# Editing an antibody Fv against Mediator subunit 31

The binder covered a mostly helical patch of fungal Mediator of RNA polymerase II transcription subunit 31, where aromatic and aliphatic side chains sat beside lysines and glutamates. All structures and outcomes here were computed, and none was measured.

Target: MSEAIVPDSSMLSDSATQKTEPLNGMQEDKLAKERFEVELEFVQCLANPWYINFLAQQGYFDQPAFVNYLKYLRYWQKPEYARFVVYPNALAFLDLLQYQSFRDEMKKVEKATWVHEQQYFHWRWPNLQPQEE

Starting Fv: VH: DVQLQESGPSLVKPSQTLSLTCSVTGDSDDDPFRSWIRKFPGNRLEYMGYVILGGMTFYNPSLKSRISITRDTSKNQYYLDLNSVTTEDTATYYCANGSGDYWGQGTLVTVSA VL: DIVLTQSPATLSVTPGNSVSLSCRASQSVSNYLHWYQQKSHESPRLLIKFASKLVSGIPSRFSGSGSGTDFTLSINSVETEDFGMYFCQQDLTEPYTFGGGTKLEIK

Numbering runs sequentially along each chain. Binder residues are marked heavy or light, and the incumbent is the best design so far.

## Trial 1: heavy D31→W + heavy Y50→P + light Y96→T

Incorporating these edits was predicted to reduce affinity. Heavy Y50 and light Y96 had hydrogen-bonded to target K111, the latter also to E105, while heavy D31 grazed target Y99 and S101. Losing both tyrosines may have hurt, but the variant could not be placed reliably and no edit was isolated.

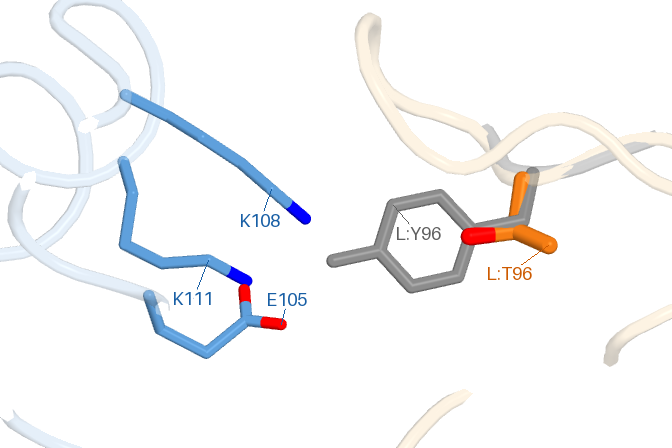
Light Y96→T overlaid on the earlier pose near target E105, K108 and K111, with the old side chain gray, the new orange and the target blue. Each close-up shows one of several predicted models, with close polar atoms joined by dashes; the text counts only contacts that most of the models share.

## Trial 2: heavy D31→G

Against the incumbent, this edit was computed to bind worse, and its placement was uncertain. The aspartate's faint contacts with target Y99 and S101 hardly explained that; glycine may have loosened CDR-H1.

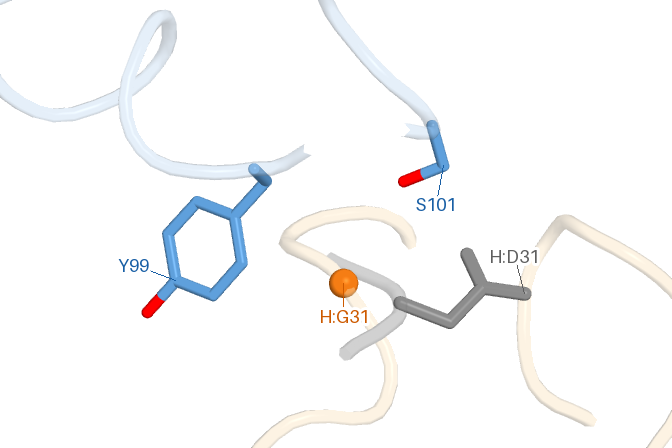
Heavy D31→G near target Y99 and S101.

## Trial 3: light S30→K

With this lysine, predicted binding improved. The CDR-L1 serine had lacked a stable partner, whereas the longer, positive side chain formed a salt bridge with target E110. That apparently outweighed a lost hydrogen bond between light Y96 and target E105. The variant became the incumbent.

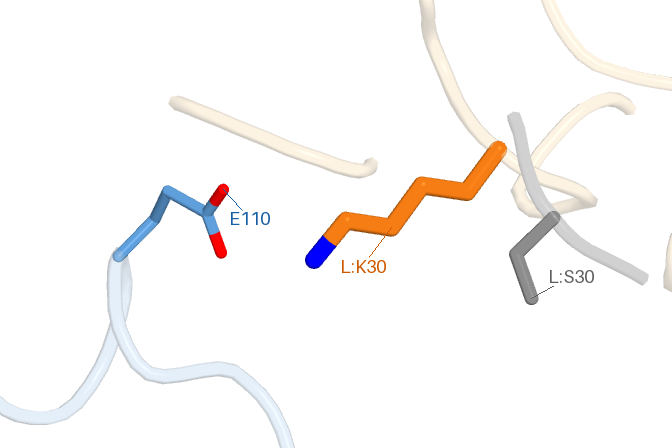
Light S30→K with target E110.

## Trial 4: heavy Y59→F

This variant showed essentially no change in modelled affinity and was not kept. Neither ring engaged the target consistently, so the CDR-H2 hydroxyl seemed dispensable.

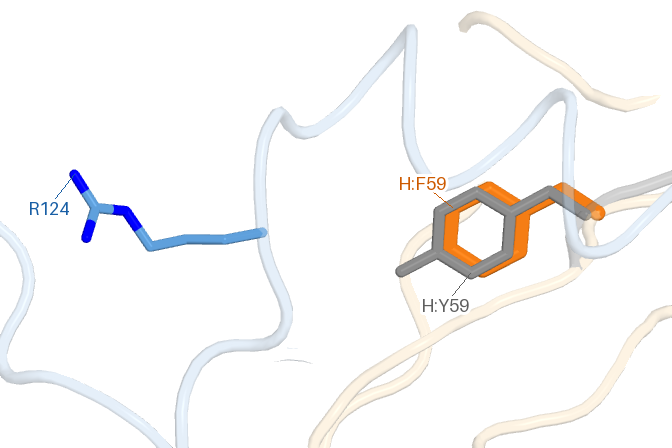
Heavy Y59→F near target R124.

## Trial 5: heavy G55→D

This edit was expected to leave the complex about as strong, so the incumbent stayed. The CDR-H2 glycine had brushed target P126, and the aspartate found no lasting partner.

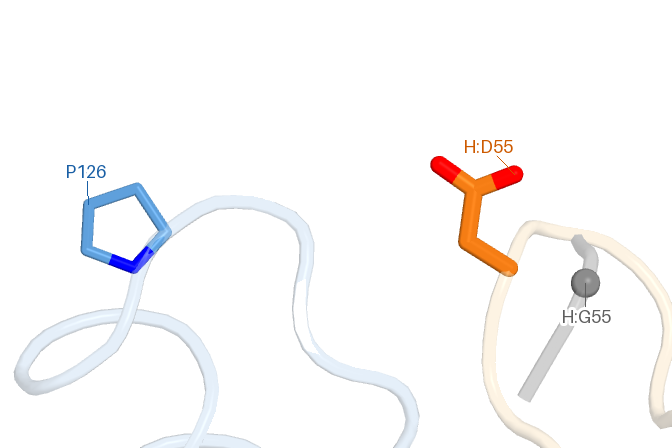
Heavy G55→D near target P126.

## Trial 6: heavy G54→F + light Y32→S + light D91→M

Incorporating this trio was predicted to cut affinity sharply. Light Y32 had rested against target K108, light D91 had made a backbone hydrogen bond to it, and heavy G54 had skimmed target P126. Lost packing or crowding by phenylalanine could have contributed, but no dependable structure emerged.

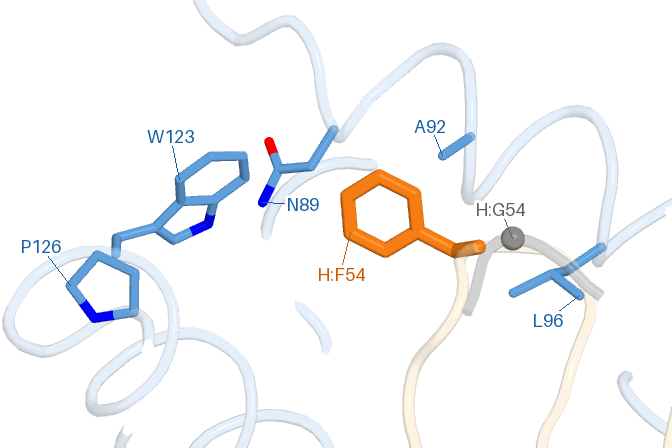
Heavy G54→F near target L96, W123 and P126.

## Trial 7: heavy F58→Y + light D91→Y + light E94→N

The computed comparison favored this variant, which became the incumbent. Light Y91 kept the backbone hydrogen bond to target K108 while removing a negative charge beside target E105. Heavy Y58 lay against target W114, as phenylalanine had. Light N94 gave up a salt bridge to target K111 and only grazed W114. Relief of repulsion was plausible, though no edit was tested alone.

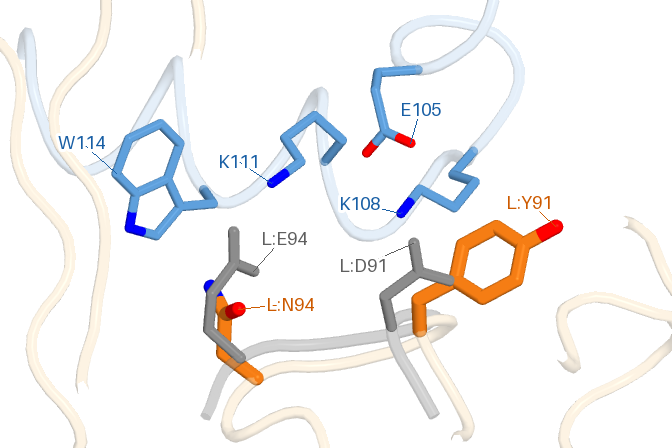
Light D91→Y + light E94→N near target E105, K108, K111 and W114.

## Trial 8: heavy L53→G

Taking on this glycine brought a predicted loss of binding. The CDR-H2 leucine had nestled against target Y99, and glycine offered no replacement, which probably cost hydrophobic burial in this background.

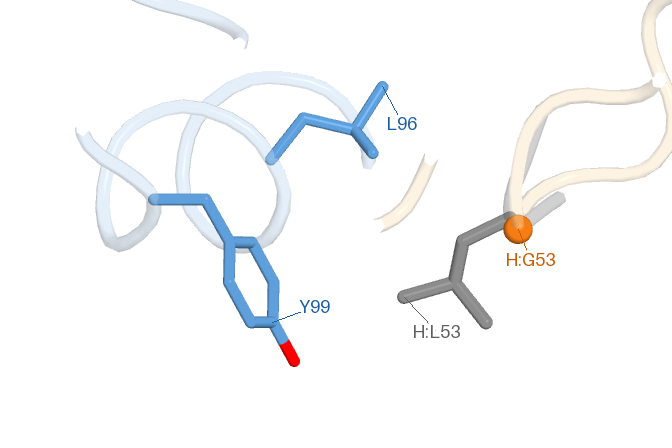
Heavy L53→G near target L96 and Y99.

## Trial 9: heavy L53→G + heavy Y59→F + light T93→K

This variant lost modelled affinity. Heavy G53 gave up target Y99 for a faint touch on L96, and heavy I52 lost its own packing there. Heavy F59 remained unengaged, while light K93 lay against target E110 as threonine had. The thinner CDR-H2 packing was a likely cause.

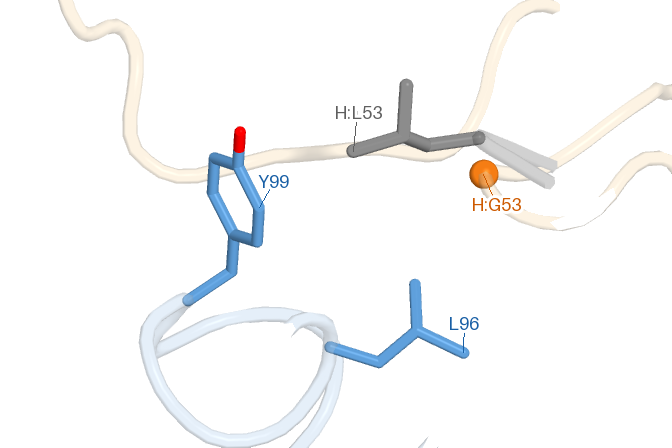
Heavy L53→G, from the combined variant, near target L96 and Y99.

## Trial 10: heavy G55→S

Serine was expected to leave binding roughly unchanged and was not adopted here. Neither it nor glycine held a contact with the target.

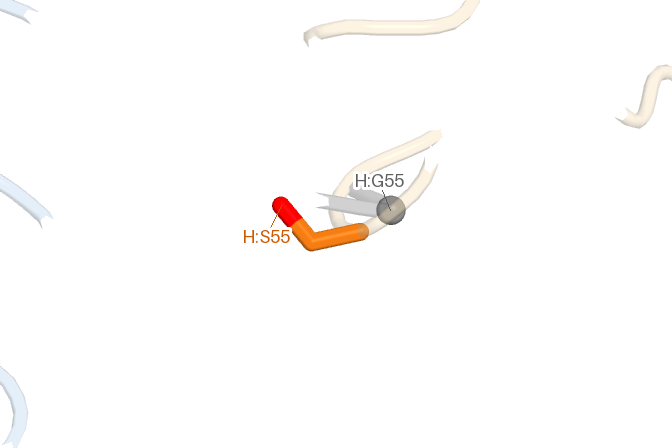
Heavy G55→S, with no target residue close enough to draw.

## Trial 11: heavy D30→V

Incorporating valine was predicted to reduce affinity. The aspartate had lightly touched target Y99, Q100 and S101, and valine still grazed Y99 and S101. Such small differences explained little, although this CDR-H1 edge may prefer a polar side chain.

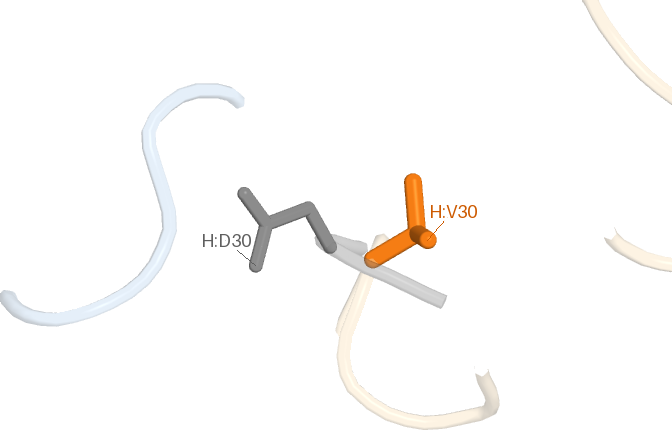
Heavy D30→V, with the old binder overlaid on the new pose and no target residue within drawing range.

## Trial 12: heavy L53→I + heavy M56→S + heavy Y58→M

Relative to the incumbent, computed binding was far worse, with no trustworthy placement. Heavy L53 had covered target Y99, heavy M56 had met target W114 and Q118, and heavy Y58 had also leaned on W114. Shortening one tryptophan partner and removing the other's ring may have undermined that patch.

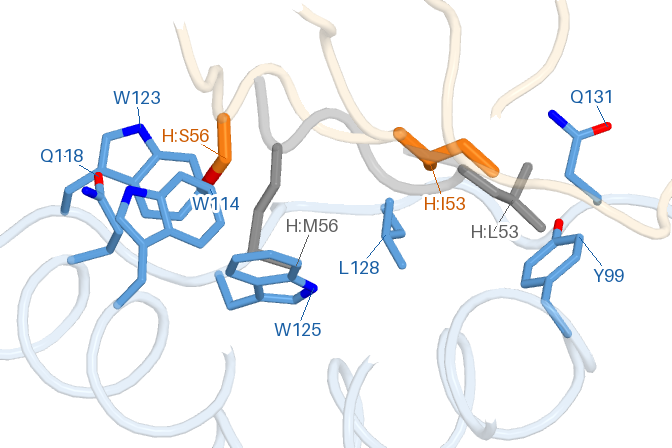
Heavy M56→S + heavy L53→I near target Y99, W114 and Q118.

## Trial 13: heavy G55→S + heavy Y59→F + light T93→K

Together these edits improved predicted binding and gave a new incumbent. Both heavy positions remained without stable contacts, and light K93 kept threonine's packing against target E110. Because each heavy edit had been neutral alone, charge attraction from the lysine was a reasonable guess. However, it was never isolated, and no salt bridge appeared.

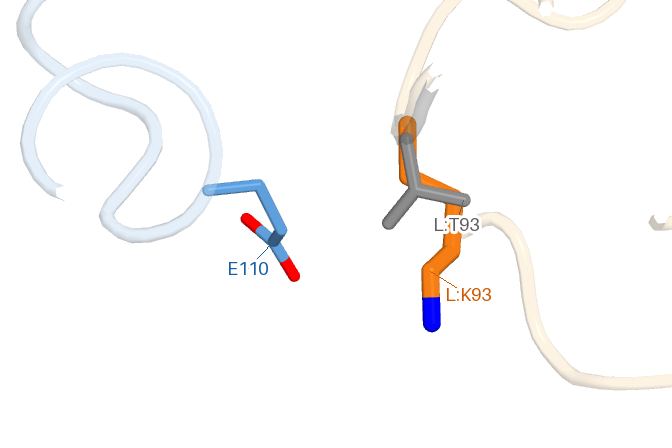
Light T93→K with target E110.

## Trial 14: heavy L53→G

This time the glycine variant gained modelled affinity and became the incumbent. Leucine's packing on target L96 and Y99 shrank to a graze of L96, and the binder shifted. Heavy I52 picked up target F102 and left W114, while heavy F33 lost F102.

The sequence differed from trial 9 only by heavy S55. Glycine therefore seemed to help only in a loop able to settle differently, although the contacts did not show how serine would allow that.

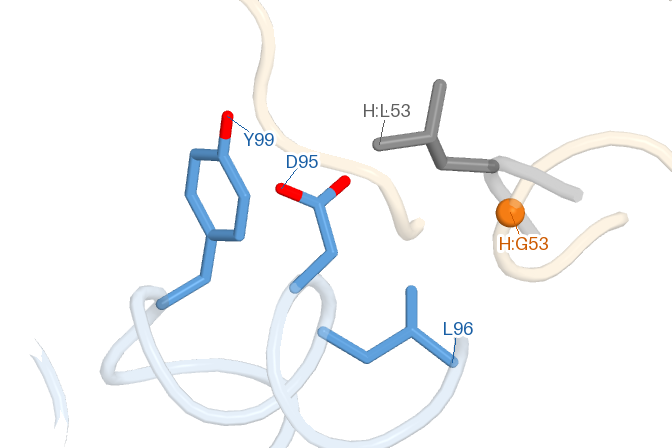
Heavy L53→G near target D95, L96 and Y99.

## Trial 15: heavy I52→M + light Y91→D + light L92→F

This set was expected to weaken the complex greatly. Heavy M52 kept target F102 but traded L96 for W114. Light D91 retained the backbone hydrogen bond to target K108 while restoring a like charge beside E105. Light F92 only brushed target K108 and E110, where leucine had fitted closely. Any of these could have contributed.

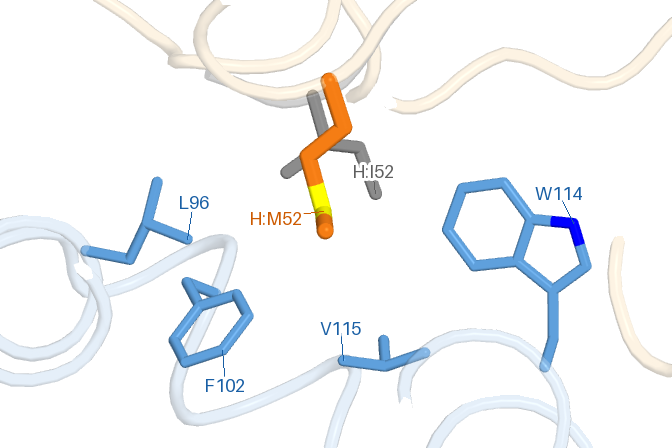
Heavy I52→M near target L96, F102, W114 and V115.

## Trial 16: heavy Y50→L + heavy I52→H + light K30→R

Incorporating these edits was predicted to lower affinity steeply, and the binding geometry was left unresolved. Leucine could not supply heavy Y50's hydrogen bond to target K111, and it replaced a ring that had met W114. Polar histidine probably suited target L96 and F102 less well than isoleucine. Light K30 had by then only skimmed target E110, and arginine's contribution was unknown.

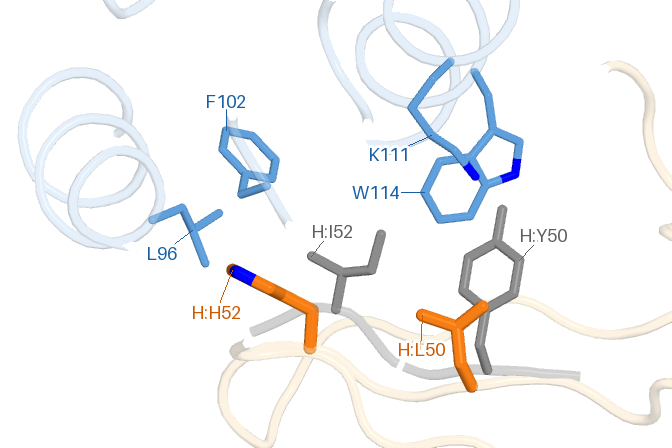
Heavy I52→H + heavy Y50→L overlaid on the earlier pose near target L96, F102, K111 and W114.

## The resulting design

The best design came from trial 14, with a confidently modelled interface and far better predicted binding than the start. It carried heavy L53→G + G55→S + F58→Y + Y59→F and light S30→K + D91→Y + E94→N + T93→K.

Final Fv: VH: DVQLQESGPSLVKPSQTLSLTCSVTGDSDDDPFRSWIRKFPGNRLEYMGYVIGGSMTYFNPSLKSRISITRDTSKNQYYLDLNSVTTEDTATYYCANGSGDYWGQGTLVTVSA VL: DIVLTQSPATLSVTPGNSVSLSCRASQSVKNYLHWYQQKSHESPRLLIKFASKLVSGIPSRFSGSGSGTDFTLSINSVETEDFGMYFCQQYLKNPYTFGGGTKLEIK

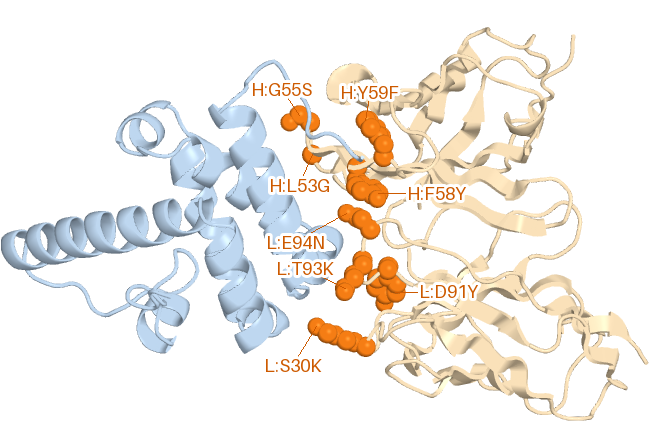
The final complex, with the target pale blue, the binder pale orange and the changed side chains as orange spheres.

## What this target wants

The predictions favored nonpolar cover for the target's hydrophobic surface: heavy P32 on L96 and Y99, heavy I52 on L96 and F102, and heavy Y50, M56 and Y58 around W114. At the edges, heavy D30 and D31 ended up hydrogen-bonded to target Y99 and S101 respectively, and heavy F59 met target E132.

On the charged side, they favored tyrosines at heavy 50 and light 96 for hydrogen bonds to target K111, with light Y96 also reaching E105 and K108. Heavy F33 lay against target E105, while light Y32, Y91 and L92 surrounded K108. Lysine near target E110 helped at light 30 and possibly at light 93.

The models argued against glycine at heavy 31 and valine at heavy 30. Combined edits also cautioned, less decisively, against an acid near target E105 or removing the contacting tyrosines. Heavy 53 depended on context: glycine was favored only alongside heavy S55, heavy F59 and light K93.